A lone lysine supplies the only positive charge in a helical patch of methionines, tyrosines and assorted aliphatic, polar and acidic side chains. This patch is the site of interest on the target, a bacterial DUF3791 domain-containing protein.

The target sequence: MKQPSHHQIATYLIDYALSELVKYVMEDTGCSIEEAMEHVYNSPLMSALQDEEGELYVQSPAYLYELMNDYLRK

The starting design, a minibinder of 82 residues: PSVSDAVELAEEVAESFLEKAEDEEERRVIEEIVEELKEEVEEVAEEAKGEGDEDAIQAILDLIILALSKVMKHFFLHRASQ

In silico complex, binder last:
Amino acid sequence: MKQPSHHQIATYLIDYALSELVKYVMEDTGCSIEEAMEHVYNSPLMSALQDEEGELYVQSPAYLYELMNDYLRK
Amino acid sequence: PSVSDAVELAEEVAESFLEKAEDEEERRVIEEIVEELKEEVEEVAEEAKGEGDEDAIQAILDLIILALSKVMKHFFLHRASQ
Repeated sequence: MKQPSHHQIATYLIDYALSELVKYVMEDTGCSIEEAMEHVYNSPLMSALQDEEGELYVQSPAYLYELMNDYLRK
Repeated sequence: PSVSDAVELAEEVAESFLEKAEDEEERRVIEEIVEELKEEVEEVAEEAKGEGDEDAIQAILDLIILALSKVMKHFFLHRASQ
């Protein structure tokens, strides 16, 4: 990738954020990759993160993980 | 955990992804992601310093989770468009 477009950068950062969220769930709960994947997939953060206009992908994975946990508390 | 264990995990996760596809479009996209994952994992495993190479093991695990993220994103977007 030599000179990525803004859309390509957003796509990469969203993928990266999702992978980090899966890792955080695994680390916190000790669950399998599959269990962590389902947890992230079913969270309300999933749709919010996919919205490029929301620009959540510029936030740190740690912040996003806290946000995901706050959704689940409600 | 060994390099061989991580490679085997990649293969198991790939099979799981294919089983979760609900239509032809999802299957085709997942097959492309899985093929790329297998190629990248094979390259890391070939360059590993041995079965206990922790850097290689971590690299393979990172590749698996990144591939999983791509699959999750595709499922989410595709199924929302149905």

Every structure and outcome here comes from a model's prediction, and none has been measured in an experiment. Each trial makes one mutation in the best design so far and is judged against it. A mutation is carried forward only where it is said to be kept.

What comes of valine in place of Phe75, in the binder's third helix, when the starting design has no reliable pose from which to read contacts? It brings a predicted loss. The variant cannot be placed reliably either, so no contact explains the result.

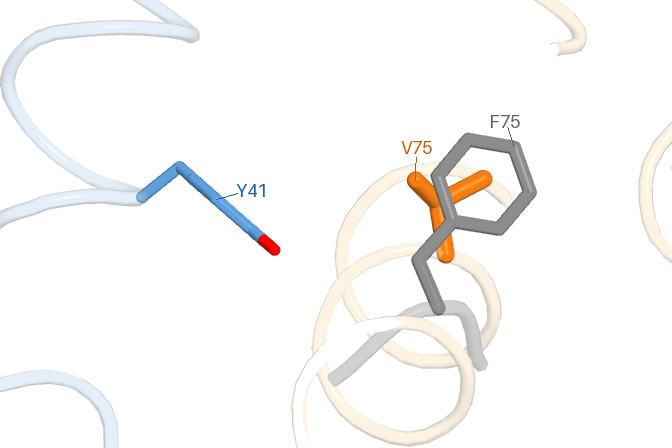
Valine in place of Phe75 near target Tyr41, with the old side chain in gray, the new one in orange and the target's residues in blue. These views use one predicted model apiece and draw its polar contacts as dashes; only those that persist from model to model count as bonds in the text.

How does glycine in place of Met72 fare, on the same helix and with the old contacts equally unknown? The mutation is predicted to be damaging. The pose stays uncertain, though in general glycine removes hydrophobic surface and loosens a helix.

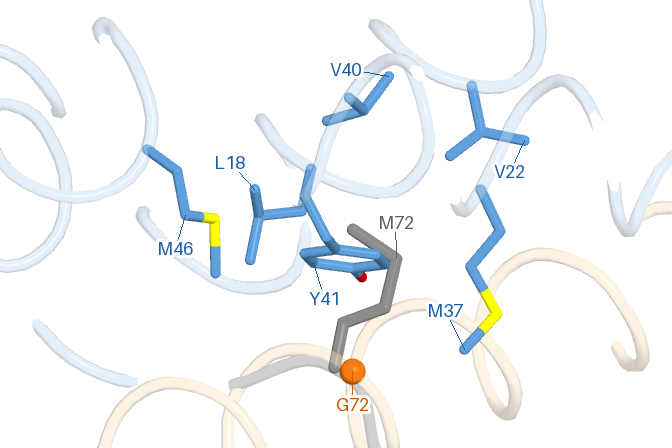
Glycine in place of Met72, with target residues including Met37, Val40, Tyr41 and Met46.

What about arginine in place of Lys73, the next residue along, whose partners are also undefined? The modelled interface improves, and Arg73 is kept. The binder now takes a definite position, with the arginine resting against target Thr11 and Asp15 and forming a salt bridge to Asp15. Since the charge is unchanged, the benefit may come from the reach and broad hydrogen-bonding edge of the guanidinium group.

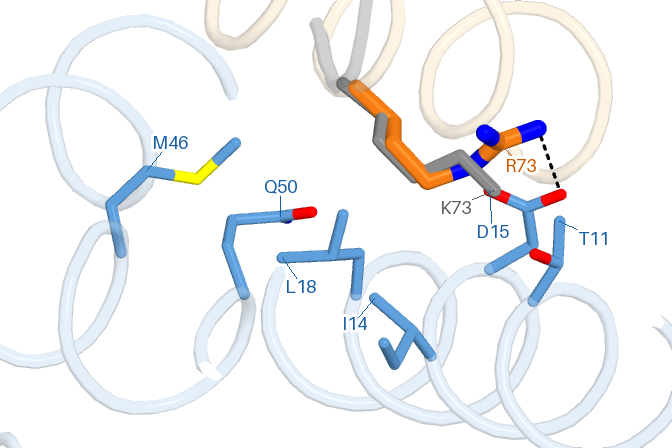
Arginine in place of Lys73, with target residues including Thr11, Asp15 and Gln50.

Earlier in the third helix, binder Asp62 forms a salt bridge with the site's lysine, Lys23. What follows from isoleucine in place of Asp62? There is a large predicted loss. The model can no longer place the binder with confidence, which suggests that this charge pair, impossible for isoleucine, helps to position the helix.

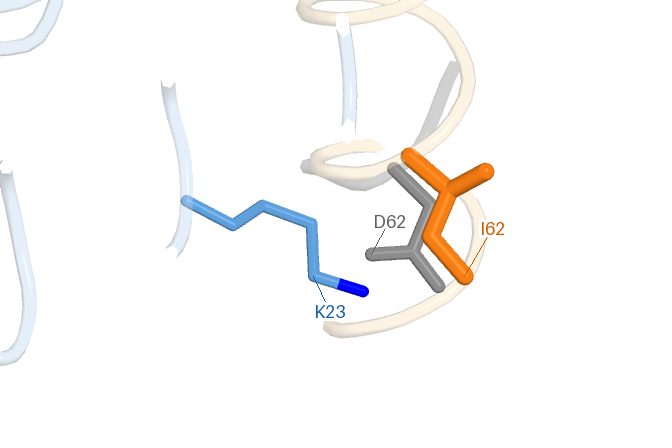
Isoleucine in place of Asp62, beside target Lys23.

What is the effect of arginine in place of Phe76, a third-helix residue lying against target Tyr41, Met46, Ser47 and Gln50? The modelled interface deteriorates. No dependable pose remains, and a flexible, charged side chain is probably a poor substitute for a flat ring on this partly hydrophobic surface.

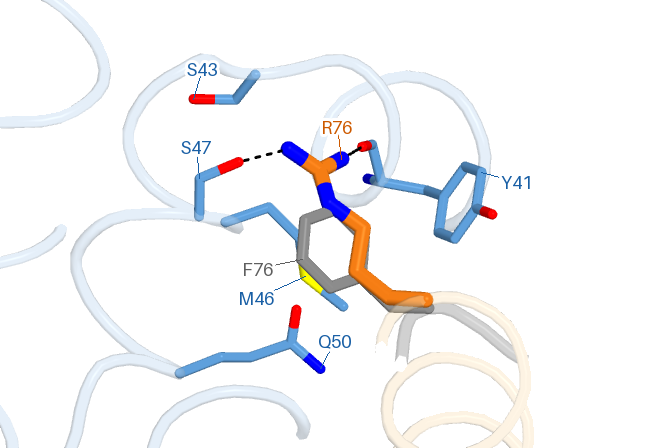
Arginine in place of Phe76, with target Tyr41, Ser43, Met46, Ser47 and Gln50.

In the best design so far, binder Met72 nestles among target Met37, Val40, Tyr41 and Met46. How does valine in place of Met72 compare? It is predicted to be severely damaging, and the pose becomes uncertain. Valine is hydrophobic too, but it is short and branches near the backbone, so it probably cannot reach into this cluster.

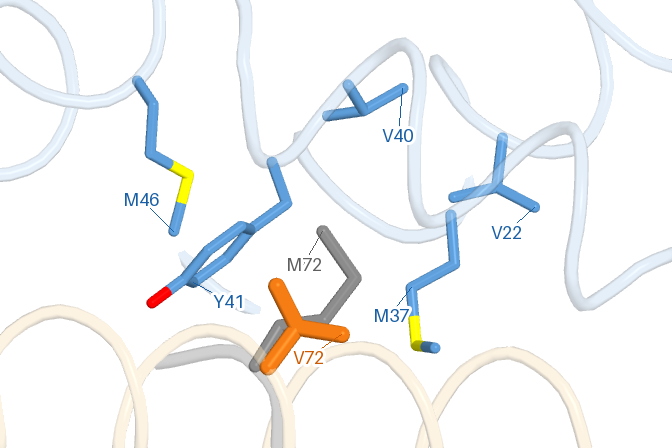
Valine in place of Met72, with target Val22, Met37, Val40, Tyr41 and Met46.

Binder Ser69, midway along the third helix, touches target Asp15, Leu18 and Ser19 and hydrogen bonds to the backbone of Ser19. What does valine in place of Ser69 do? It gives a predicted gain and is kept. Valine meets the same residues without the hydrogen bond. Binder Arg73 leaves target Thr11, touches Leu18 and hydrogen bonds to Gln50, while binder Lys20 loses its salt bridge to target Glu34 and binder Met72 loses target Val40. Added hydrophobic surface near Leu18 may help, but so many shifts leave the cause unclear.

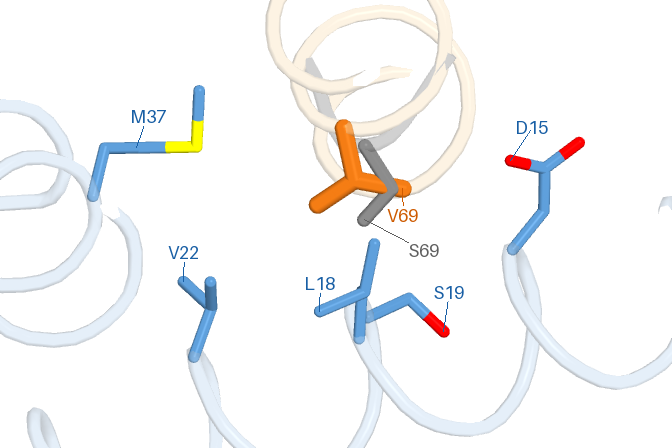
Valine in place of Ser69, with target residues including Asp15, Leu18 and Ser19.

What happens with leucine in place of Phe75, whose ring only grazes target Tyr41? The modelled interface deteriorates sharply. Leucine grazes the same tyrosine, and binder Leu68 gains a contact with target Ile33, so the contacts do not account for the loss.

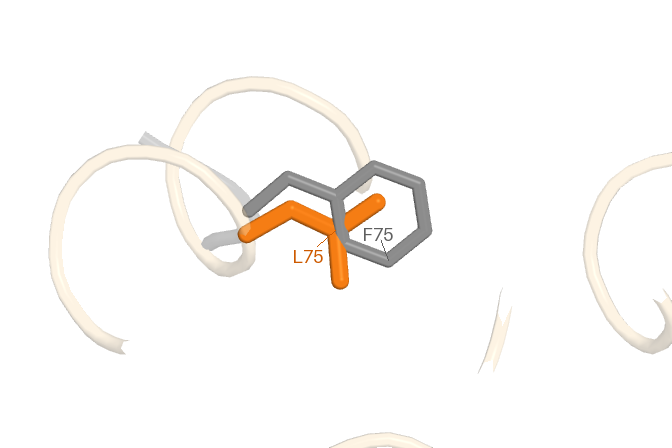
Leucine in place of Phe75, with no target residue near enough to be drawn.

How does the design respond to tryptophan in place of Phe76, which still covers target Tyr41, Met46, Ser47 and Gln50? The result is a predicted loss. Tryptophan retains those partners and binder Arg73 gains a salt bridge to target Asp15, but binder Met72 parts from target Met46. The larger ring may be crowding its neighbour.

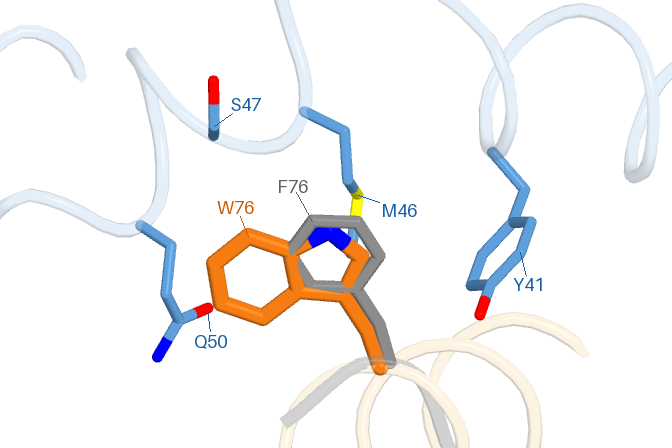
Tryptophan in place of Phe76, with target Tyr41, Met46, Ser47 and Gln50.

What results from glycine in place of Leu68, a third-helix residue that leans on target Met37? The mutation is predicted to be advantageous, and Gly68 is kept. Glycine hardly reaches Met37, but in the binder's first helix Phe17 now meets that methionine and Ser16 hydrogen bonds to target Glu34. Binder Ile64 also gains target Ile33, while binder Leu66 loses target Asp15 and binder Arg73 loses target Ile14 and Leu18. Removing the leucine seems to make room for the first helix to approach.

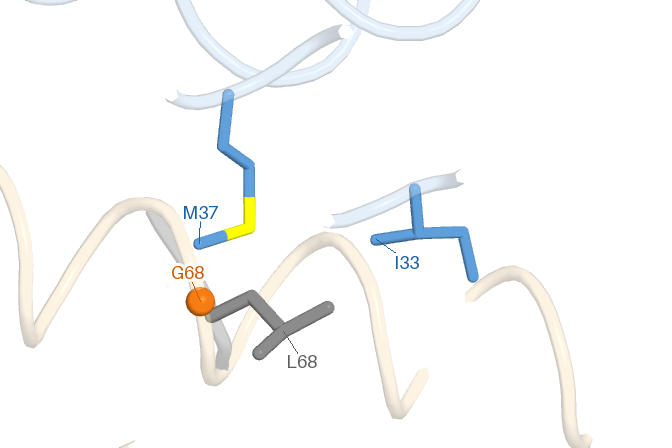
Glycine in place of Leu68, with target Ile33 and Met37.

And tryptophan in place of Val69, which sits against target Asp15, Leu18 and Ser19? A large predicted loss follows, leaving no trustworthy pose. The helices probably run too close together here to admit so bulky a ring.

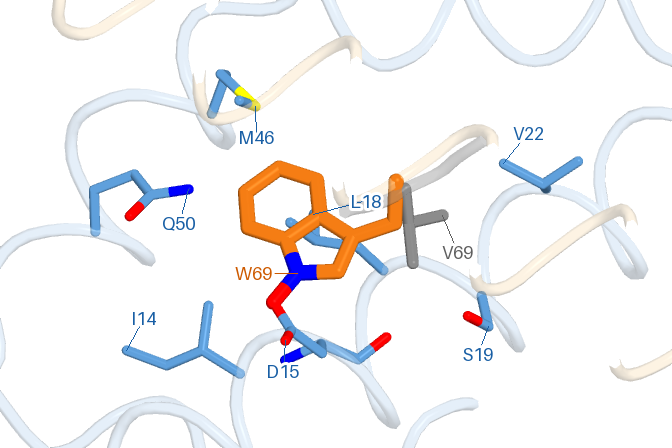
Tryptophan in place of Val69, with target residues including Asp15, Leu18, Ser19 and Val22.

How does leucine in place of Phe17 turn out, where the first helix rests on target Met37? It is predicted to be tolerated, with no clear change, so Phe17 stays. Leucine only brushes Met37, suggesting that close packing from this position adds little.

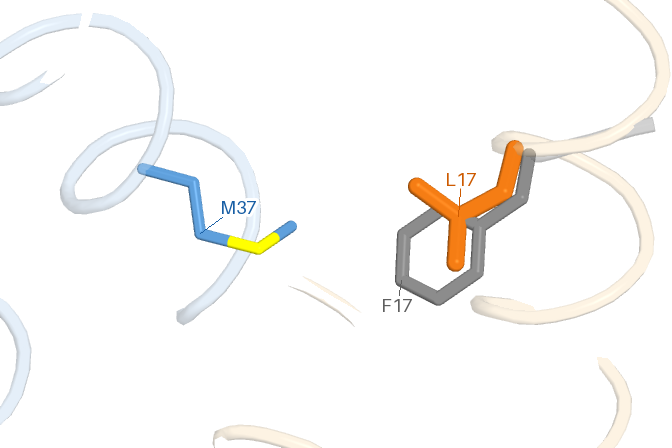
Leucine in place of Phe17, beside target Met37.

What comes of glutamate in place of Asp62, the salt-bridge partner of target Lys23? The modelled interface holds about level, and Asp62 remains. Glutamate makes the same bridge. Set beside the isoleucine result, this suggests that negative charge matters more here than side-chain length.

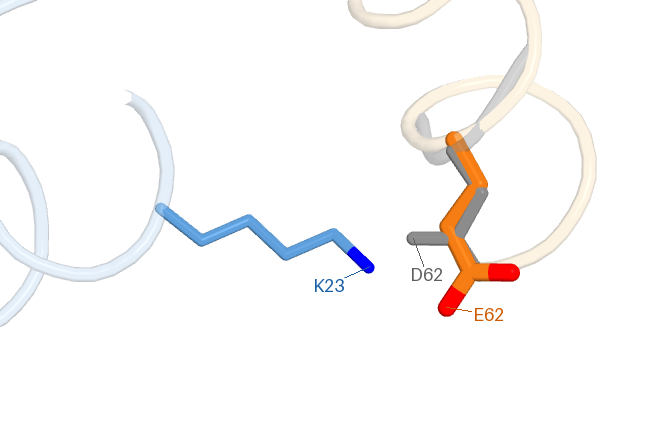
Glutamate in place of Asp62, beside target Lys23.

Binder Val69 still contacts target Asp15, Leu18 and Ser19. What does serine in place of Val69, a return to the starting residue, produce? It yields a predicted gain, and Ser69 is kept. Serine touches the same residues and hydrogen bonds to the backbone of Asp15 and Ser19. Binder Leu66 regains target Asp15, and binder Ile64 loses target Ile33. Valine was favoured beside Leu68 and serine is favoured beside Gly68, perhaps because the helix now sits where the hydroxyl can bond more effectively.

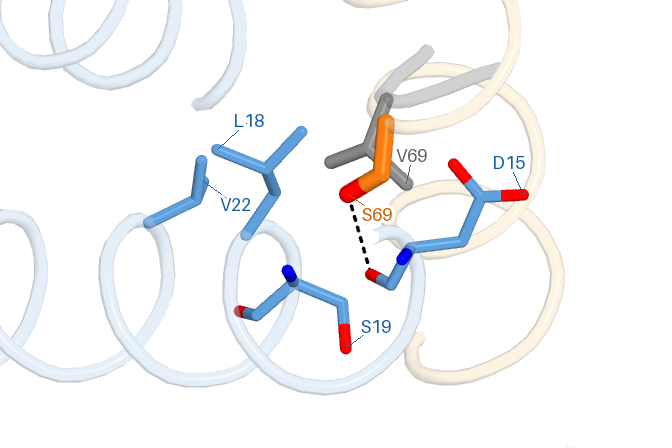
Serine in place of Val69, with target Asp15, Leu18, Ser19 and Val22.

What is the effect of tryptophan in place of Phe75, which by now lies against target Tyr41? The model predicts a loss. Tryptophan reaches target Met37 as well as Tyr41, and binder Ile64 touches target Ile33, but binder Ser69 loses its hydrogen bond to the backbone of target Ser19. The extra bulk may nudge the helix out of position.

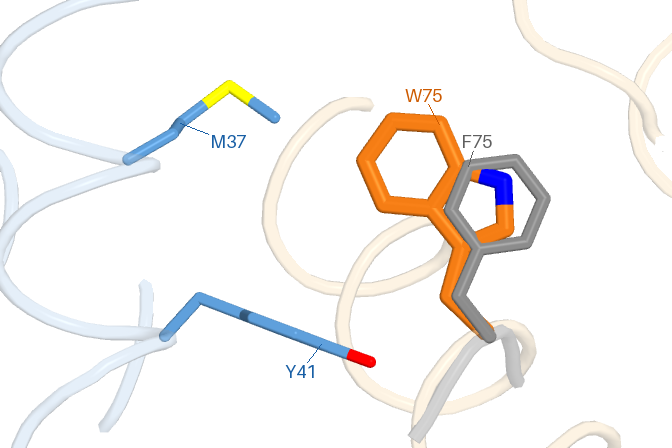
Tryptophan in place of Phe75, with target Met37 and Tyr41.

On the first helix, binder Lys20 makes only glancing contact with target Glu34. How does aspartate in place of Lys20 fare? The charge reversal is predicted to be roughly neutral, so Lys20 stays. Aspartate finds no steady partner, while binder Ile64 and Arg73 pick up target Ile33 and Thr11, respectively. The position appears to be peripheral.

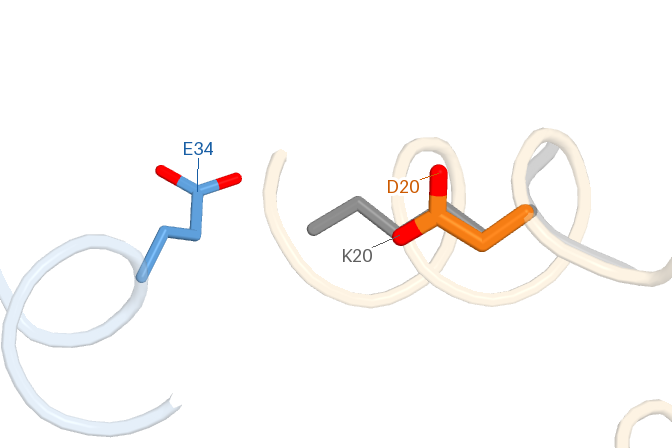
Aspartate in place of Lys20, near target Glu34.

What about tyrosine in place of Phe75, adding a hydroxyl to the ring that rests on target Tyr41? The modelled interface deteriorates. The new ring scarcely meets Tyr41, although binder Arg73 gains target Thr11. The hydroxyl may keep the ring from settling as phenylalanine does.

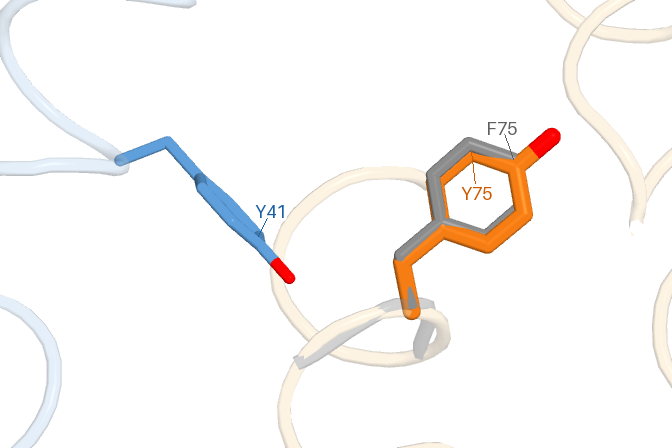
Tyrosine in place of Phe75, beside target Tyr41.

What follows from phenylalanine in place of Met72, which is surrounded by target Met37, Val40, Tyr41 and Met46? The mutation is predicted to be highly damaging. Of those partners, the ring retains only Tyr41, which binder Phe75 no longer touches. Binder Ser69 leaves target Ser19 and makes a backbone hydrogen bond to Tyr41, binder Lys20 forms a salt bridge with target Glu38, and binder Ile64 meets target Ile33. A rigid ring apparently cannot fit where flexible methionine does, and the binder shifts.

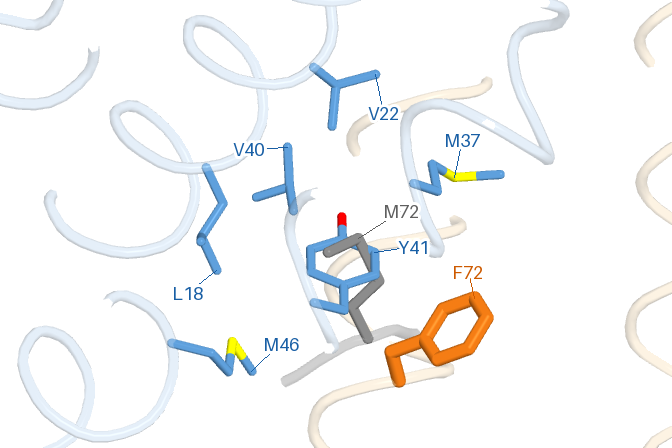
Phenylalanine in place of Met72, with target residues including Met37, Val40, Tyr41 and Met46.

The best design overall carries glycine in place of Leu68 and arginine in place of Lys73, with position 69 back at serine. It shows a large predicted gain over the start, and its interface is modelled with confidence.

Its sequence: PSVSDAVELAEEVAESFLEKAEDEEERRVIEEIVEELKEEVEEVAEEAKGEGDEDAIQAILDLIILAGSKVMRHFFLHRASQ

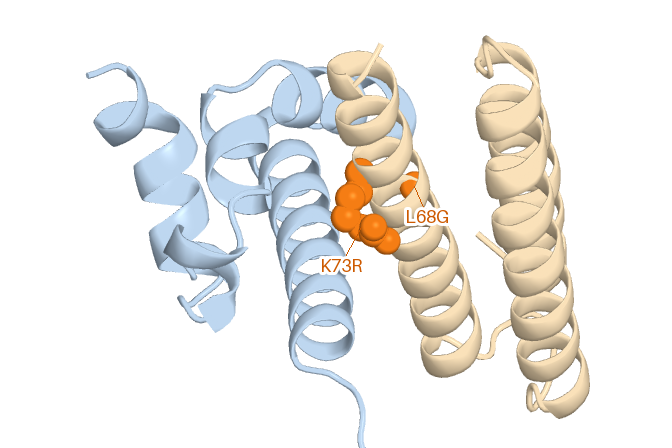
The whole final complex, with the target in pale blue, the binder in pale orange and the side chains that differ from the start as orange spheres.

Against this target, the predictions favour a binder whose third helix carries the interface with a hydrophobic core and well-placed charges. They prefer an acidic residue at binder position 62, either aspartate or glutamate, facing target Lys23, and arginine over lysine at 73, facing target Asp15. For the core they favour flexible methionine at 72, among target Met37, Val40, Tyr41 and Met46, and phenylalanine at both 75 and 76, around Tyr41. Binder Ile65, Leu66, Lys70 and Leu77 add packing, though no trial tests them.

Where the proteins come close, the predictions favour small residues: glycine at binder position 68, which seems to let the first helix approach, and serine beside it at 69, bonding to the target's backbone. Binder positions 17 and 20 appear more forgiving. The changes to avoid are a hydrophobic residue at 62, a bulky ring at 69, a shorter or aromatic side chain at 72, and swaps of either core phenylalanine for something of a different size or polarity, even when the replacement makes more contacts.